The target was an ArsR family transcriptional regulator from Alphaproteobacteria.

Target sequence: MRQAVTQEELEEAAGMFAALADPARLKILLRLGPGEMSVSDLTDALGEKLTTVSARLKVLYGARLVGRMRRGKQVFYHLADDHVMALVASAVDHACEDH

Starting minibinder sequence: SLSRARELFEEFLRAARRGDFRRILRAFLRFLDEYQDVRRAGSLSDDERRELRRLLRAVKREMSDFRRRNPELFRDEDFFFDYQSFLNDQLDDD

Predicted structure:
């Protein structure tokens, strides 16, 4: 059985939800669902400016919703783990229920 | 436009000569935004494409030189990772 949740754990979880509370950041997470993407490919797929996408990625990275890795001279972003995809998918599925 | 990209490049060089980190970063980011706009418009001649690539390469070189001379200003490299990755992808010859 899980012990009581610490204050630090509550603050971390709240931070994750705060980072998710933006449609543009959710769109990034959904685009990373099929697999990792370079920053250049991500900006082209979104049709956004590099500065805007980078700022959004910084928020997501700080909230531990995405990770990144260096492949040669480029940086690729990916979802932090399967739990992030499940969380985002559940929220989107709920929002898309027949209204 | 290419002419706007040239203007922003000159602003970047002026900021680099003065050594004001905030102005350098602002001019750098404005140049990258304009570079993307010009590239996405997709109507450049071969000569214009070569010029745009020369400007981008010069910006990369100047930022690299500035970073080497001022490593303390770049201690939190996280903010710069995306921009370096973008520059390397666009130049594709390094």
């Amino acid at each position: 059985m899980r012990q009581a949740v610490t204050q630090e754990e509550l603050e971390e979880a709240a931070g994750m939800f705060a980072a998710l509370a933006d449609p543009a950041r959710l769109k990034i997470l959904l685009r990373l669902g099929p697999g990792e993407m370079s920053v250049s490919d991500l900006t082209d797929a979104l049709g956004e400016k590099l500065t805007t996408v980078s700022a959004r990625l910084k928020v997501l990275y700080g909230a531990r919703l995405v990770g990144r890795m260096r492949r040669g001279k480029q940086v690729f972003y990916h979802l932090a783990d399967d739990h992030v995809m499940a969380l985002v998918a559940s929220a989107v599925d709920h929002a898309c229920e027949d209204h | 436009s290419l002419s706007r990209a040239r203007e922003l490049f000159e602003e970047f060089l002026r900021a680099a000569r003065r050594g004001d980190f905030r102005r350098i970063l602002r001019a750098f980011l404005r140049f990258l935004d304009e570079y993307q706009d010009v590239r996405r418009a997709g109507s450049l001649s071969d000569d214009e494409r070569r010029e745009l690539r020369r400007l981008l390469r010069a910006v990369k070189r100047e930022m690299s030189d500035f970073r080497r001379r001022n490593p303390e200003l770049f201690r939190d490299e996280d903010f710069f990772f995306d921009y370096q990755s973008f520059l390397n992808d666009q130049l594709d010859d390094d």

All structures, and every verdict on whether a replacement strengthened, weakened or preserved binding, were computed rather than measured.

With D33I/F86M in the binder, predicted binding dropped steeply. Binder D33 had hydrogen-bonded to target T51 and leaned on K49, while binder F86 had rested against target S40 and L50. The variant could not be placed reliably on the target. An isoleucine side chain cannot hydrogen-bond and methionine lacks a flat ring, so either loss may have mattered. The starting design remained the incumbent, the best so far and the basis for the next design.

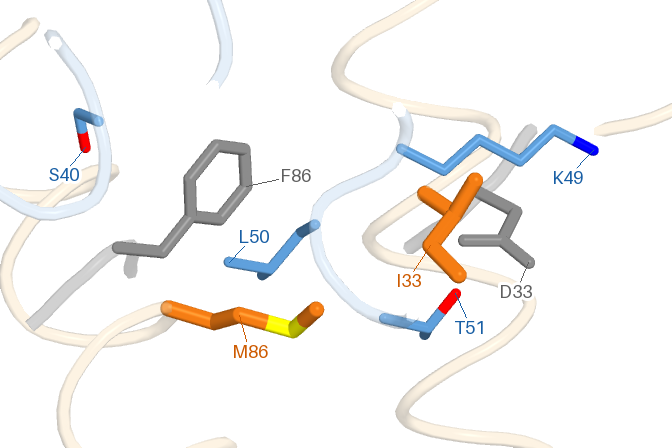
D33I/F86M laid onto the earlier pose, with old side chains gray, new ones orange, and target S40, K49, L50 and T51 blue. The close-ups each come from a single predicted structure, whose polar contacts are dashed; only those that persist from model to model count as bonds in the text.

Modelled binding by the F81E/L87I design surpassed that of the incumbent. Binder F81 had lain against target R68 and V75, whereas glutamate formed salt bridges with R68 and R70. Binder D78 let go of R68, and binder F79 settled against target K58, Y61 and R68. Position 87 made no lasting contact either way, so charge pairing seemed the likelier cause, though it was not isolated. Both replacements were carried forward.

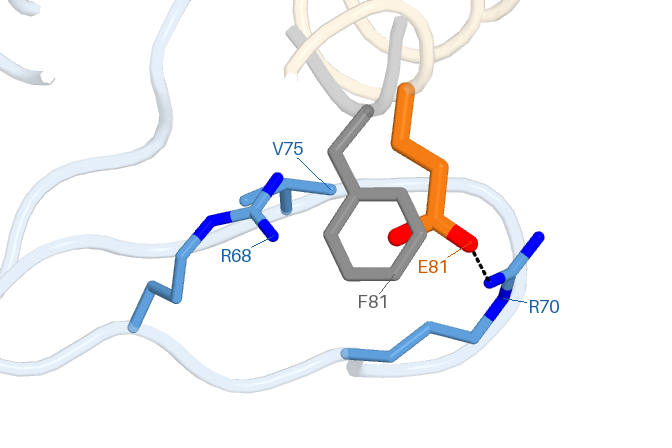
F81E beside target R68, R70 and V75.

The E34D/N88Y design was predicted to bind about as tightly as the incumbent and was not kept. At binder position 88, tyrosine gave up asparagine's hydrogen bond to the target K73 backbone but lay against K73 and Q74, perhaps an even trade. Neither acid at binder position 34 engaged the target steadily.

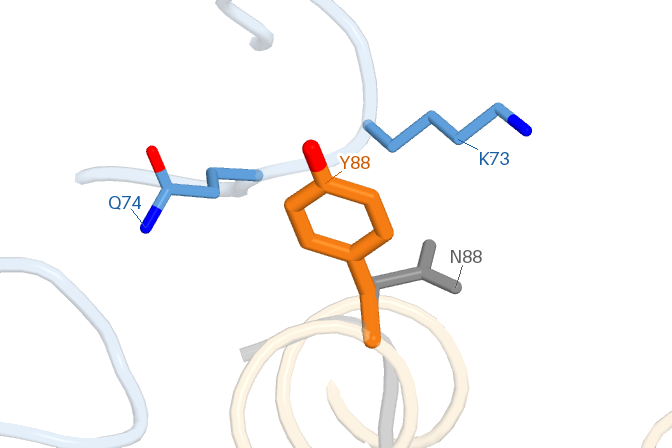
N88Y beside target K73 and Q74.

N88E/D94Y left the binder likely on par with the incumbent, which stayed. Binder E88 still touched target K73, without the backbone hydrogen bond, and position 94 had no stable contact before or after. Binder D89 lost its hydrogen bond to target Q74, while binder Q90 gained one to target S40.

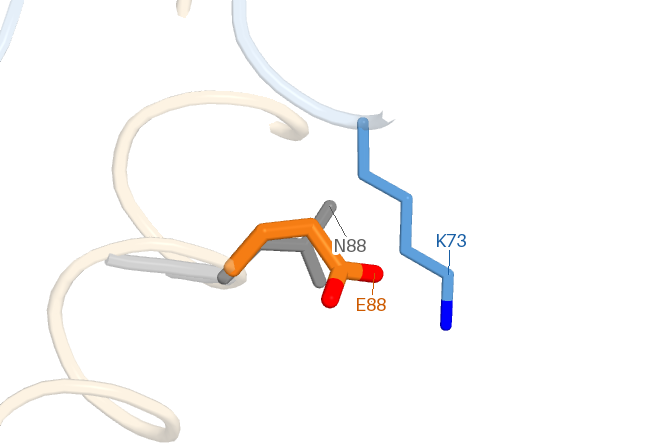
N88E beside target K73.

Given L29I/R40P, computed binding stayed level, and the incumbent stood. Isoleucine preserved leucine's contact with target T51. Proline removed binder R40's salt bridge to target D44 and its hydrogen bonds to the T43 and E48 backbone. A new salt bridge from binder D37 to target K49 may have compensated.

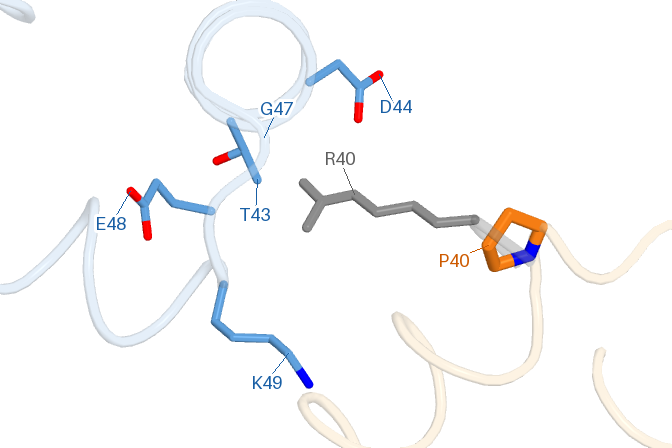
R40P beside target T43, D44, G47, E48 and K49.

Predicted binding by L32F/Y83S trailed far behind the incumbent's. Binder Y83 had covered target L50, T51 and S54, whereas serine only grazed L50. Binder F32 made fuller contact with L50, but binder F79 left target K58 and Y61. Losing the tyrosine ring plausibly outweighed any gain, although the replacements were not tested separately.

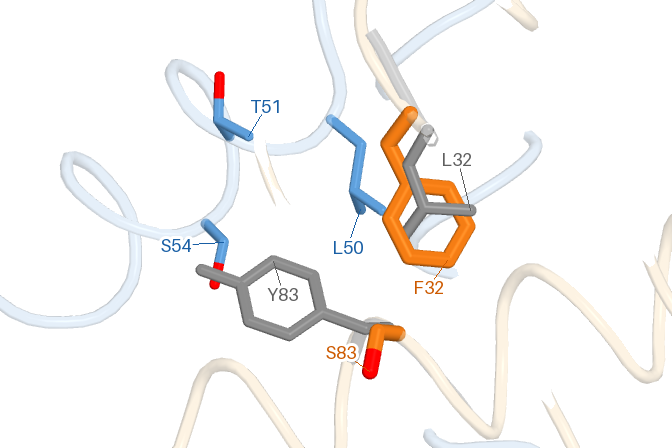
L32F/Y83S beside target L50, T51 and S54.

The Q36R/R40K design was expected to bind less tightly than the incumbent. Binder Q36 had touched target K49 and L50 and hydrogen-bonded to the L50 backbone. Arginine there instead took over binder R40's former partners, target T43, D44 and E48, while the new lysine scarcely reached D44. The pair seemed to relocate existing interactions at the expense of glutamine's.

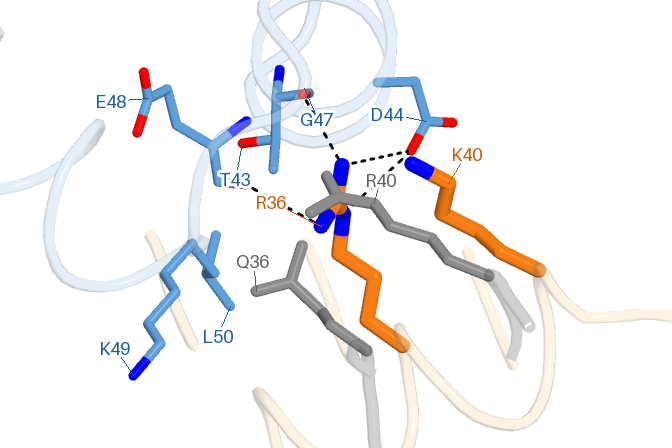
Q36R/R40K beside target T43, D44, E48, K49 and L50.

R39Y/E81R likely made a poorer binder than the incumbent. Tyrosine lost binder R39's salt bridge to target D44. Binder R81 lay against target R68 and V75 but put a positive charge near R68 and R70, where glutamate had formed salt bridges. Repulsion was a reasonable explanation, though binder F79 also lost its contacts.

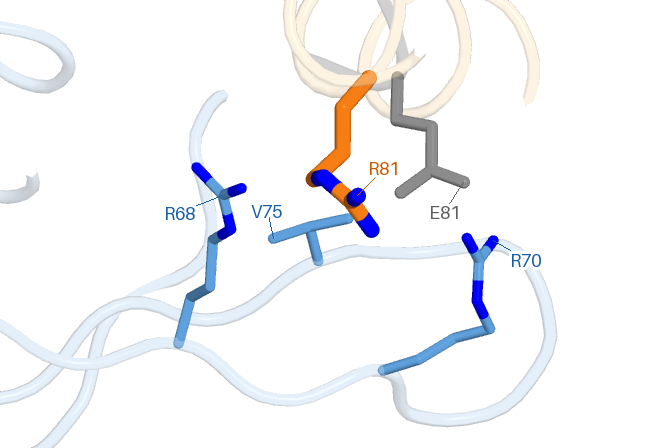
E81R beside target R68, R70 and V75.

With R39T/R40L, modelled binding held steady, and the incumbent was retained. Both binder arginines had paired with target D44, and neither successor kept a lasting contact. Binder D37 again picked up target K49. The D44 salt bridges thus appeared dispensable, as charge pairs competing with water often are.

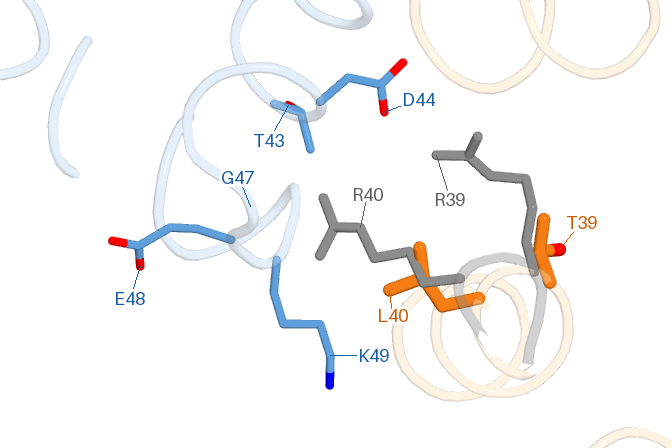
R39T/R40L beside target T43, D44, G47, E48 and K49.

Computed binding by Q36F/D89T fell far short of the incumbent's. Phenylalanine touched target T43 and K49 but lost glutamine's hydrogen bond to the L50 backbone. Threonine stayed against target S40 without aspartate's hydrogen bonds to S40 and Q74. Both binder helices at the interface lost polar contacts, so the blame could not be assigned.

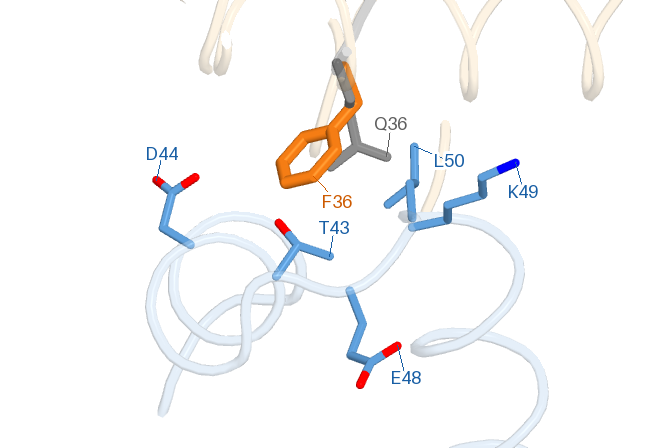
Q36F beside target T43, D44, E48, K49 and L50.

The Y83V/S85L design was predicted to bind much less tightly than the incumbent. Valine kept tyrosine's contact with target L50 but not with T51 or S54. Leucine still met target Q74 and V75, yet lost serine's hydrogen bond to the V75 backbone. Greasy side chains apparently could not stand in for a broad ring and a small hydroxyl.

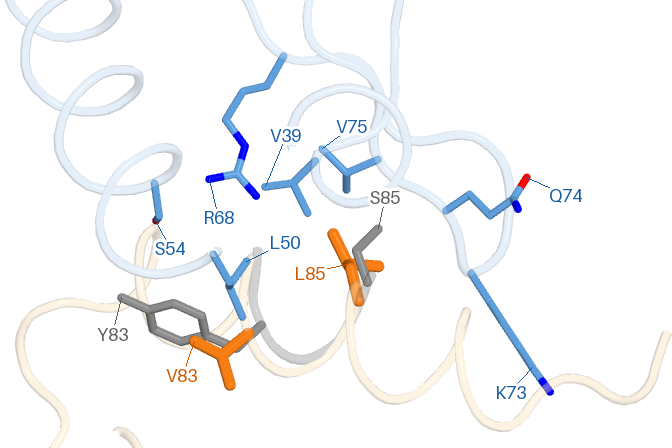
Y83V/S85L beside target L50, S54, Q74 and V75.

S85M/D89T likely gave a far poorer binder than the incumbent. Methionine spread over target K73, Q74 and V75 without bonding to the V75 backbone, and threonine merely brushed Q74. Binder N88 also lost its hydrogen bond to target K73. Broader contact seemed a poor substitute for this row of polar bonds.

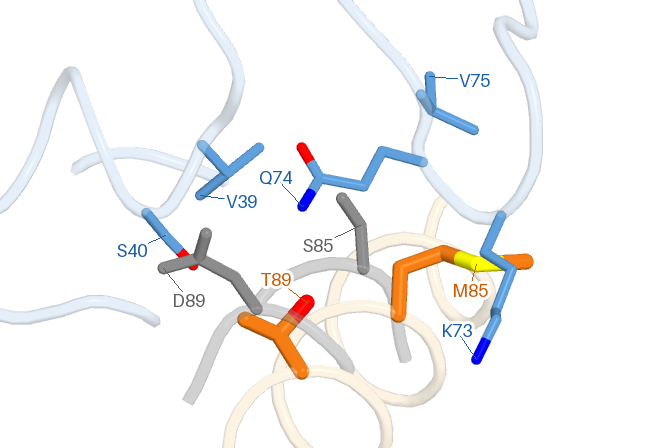
S85M/D89T beside target V39, S40, K73, Q74 and V75.

Given D33S/D82Q, predicted binding fell sharply, and no dependable bound structure emerged. Binder D82 had nestled against target V39, hydrogen-bonded to S54 and Y77, and paired with R68. Glutamine, longer and neutral, may have fitted badly, but binder D33, the partner of target T51, changed too.

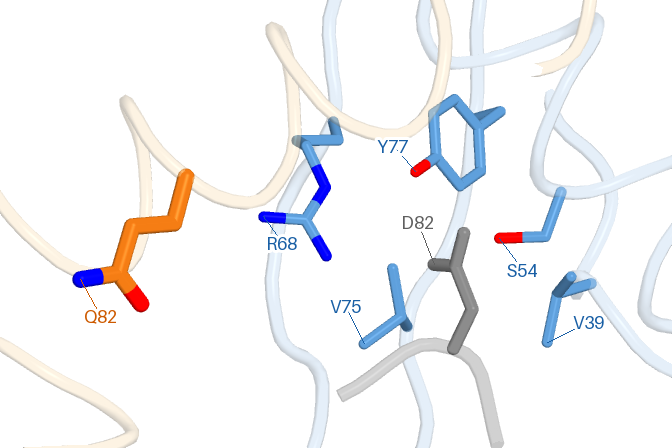
D82Q laid onto the earlier pose, beside target V39, S54, R68, V75 and Y77.

Modelled binding by L32V/F79Q resembled that of the incumbent, which was kept. Valine, like leucine, only skimmed target L50. Glutamine retained phenylalanine's contact with target K58 but not with Y61 or R68, suggesting that this binder loop did not need an aromatic ring.

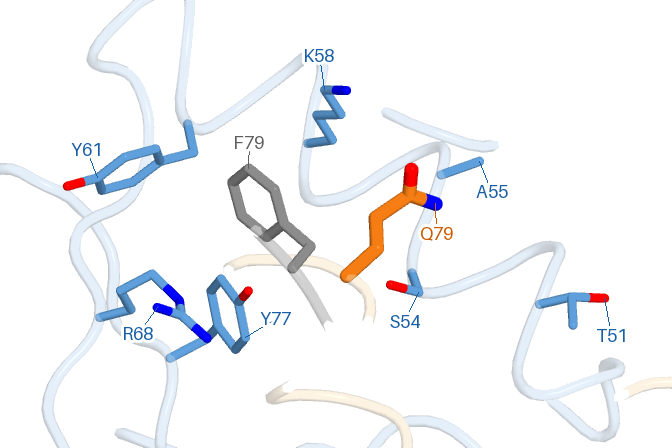
F79Q beside target K58, Y61 and R68.

The Y83W/F86A design was expected to bind far more weakly than the incumbent, and its position on the target was uncertain. The binder's original rings had both rested on target L50. Tryptophan may have crowded that surface, alanine may have left a gap, or both.

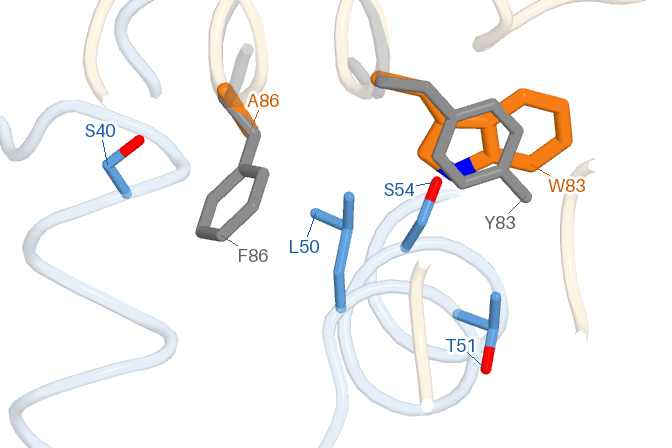
Y83W/F86A beside target S40, L50, T51 and S54.

S85K/D94I likely produced a much poorer binder than the incumbent, with no trustworthy bound arrangement. Binder D94 had lacked a stable contact, so suspicion fell on position 85, where a long lysine probably could not reproduce serine's close hydrogen bond to the target V75 backbone.

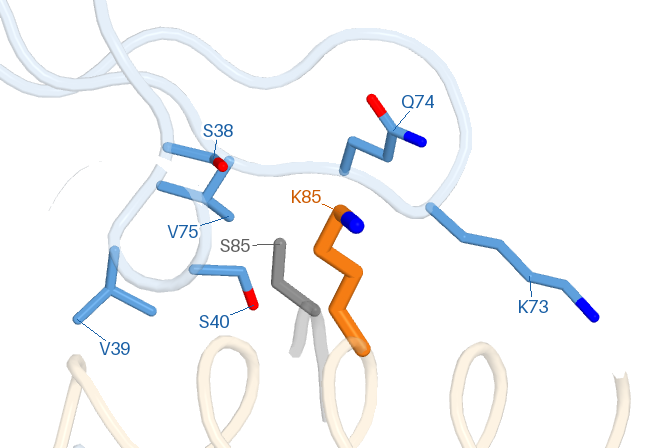
S85K beside target V39, S40, K73, Q74 and V75.

With Q36V/F79N, computed binding rose. Asparagine exchanged phenylalanine's contacts with target K58, Y61 and R68 for a hydrogen bond to S54. Valine hardly touched target T43 and L50 and gave up glutamine's backbone bond. However, binder D33 now hydrogen-bonded to the backbone of target L50 and T51, and binder L32 closed onto L50. These gains may have outweighed the losses, which included binder R40's salt bridge to target D44. Both replacements entered the new incumbent.

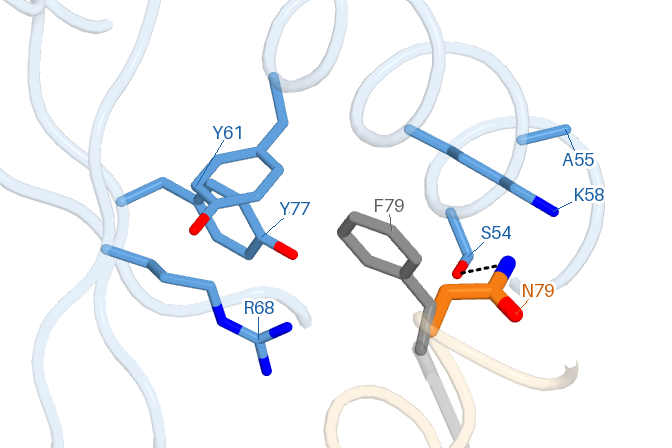
F79N beside target S54, K58, Y61 and R68.

Predicted binding by N79F/N88Y roughly matched the incumbent's, and neither replacement was kept. Phenylalanine regained target K58, Y61 and R68 at the cost of the S54 hydrogen bond, while tyrosine touched target K73 without bonding to its backbone. This hinted that Q36V had mattered more than F79N, although N88Y clouded the comparison.

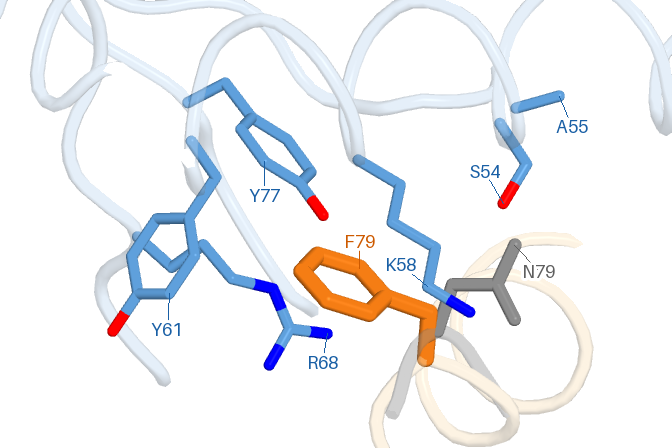
N79F beside target S54, K58, Y61 and R68.

The best design overall carried Q36V/F79N/F81E/L87I. It was predicted to bind far better than the starting design, with a confidently modelled interface.

Final sequence: SLSRARELFEEFLRAARRGDFRRILRAFLRFLDEYVDVRRAGSLSDDERRELRRLLRAVKREMSDFRRRNPELFRDEDNFEDYQSFINDQLDDD

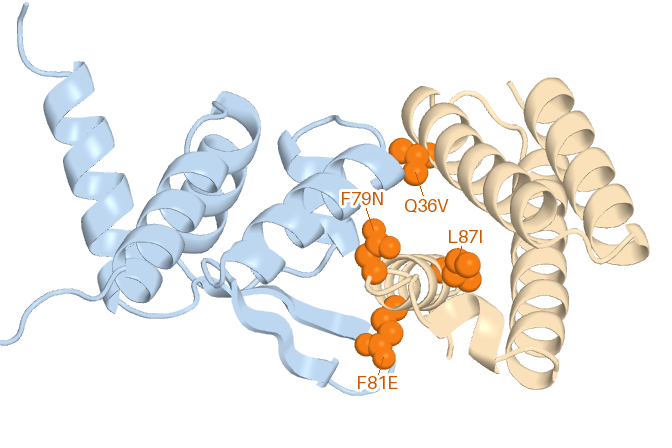
The final complex, with the target pale blue, the binder pale orange, and side chains that differ from the start as orange spheres.

The predictions favored a binder that combined short polar side chains with aromatic cover for target L50, though paired replacements left each position's role an inference. On binder helix 2, D33 bonded to target T51 and the adjoining backbone, alongside a small valine at 36. On binder helix 5, Y83 and F86 covered target L50, E81 complemented the target's R68 and R70 patch, and D82 bonded to target S54 and Y77. Further along, binder S85 reached the target V75 backbone, and binder D89 held target S40 and Q74.

Binder positions 39, 40, 79 and 88 tolerated quite different side chains in at least some designs. Predicted binding suffered in designs that put a positive charge at 81, bulk at 85, or arginine or phenylalanine at 36, and in those that replaced the rings at 83 and 86 or the aspartates at 33, 82 and 89.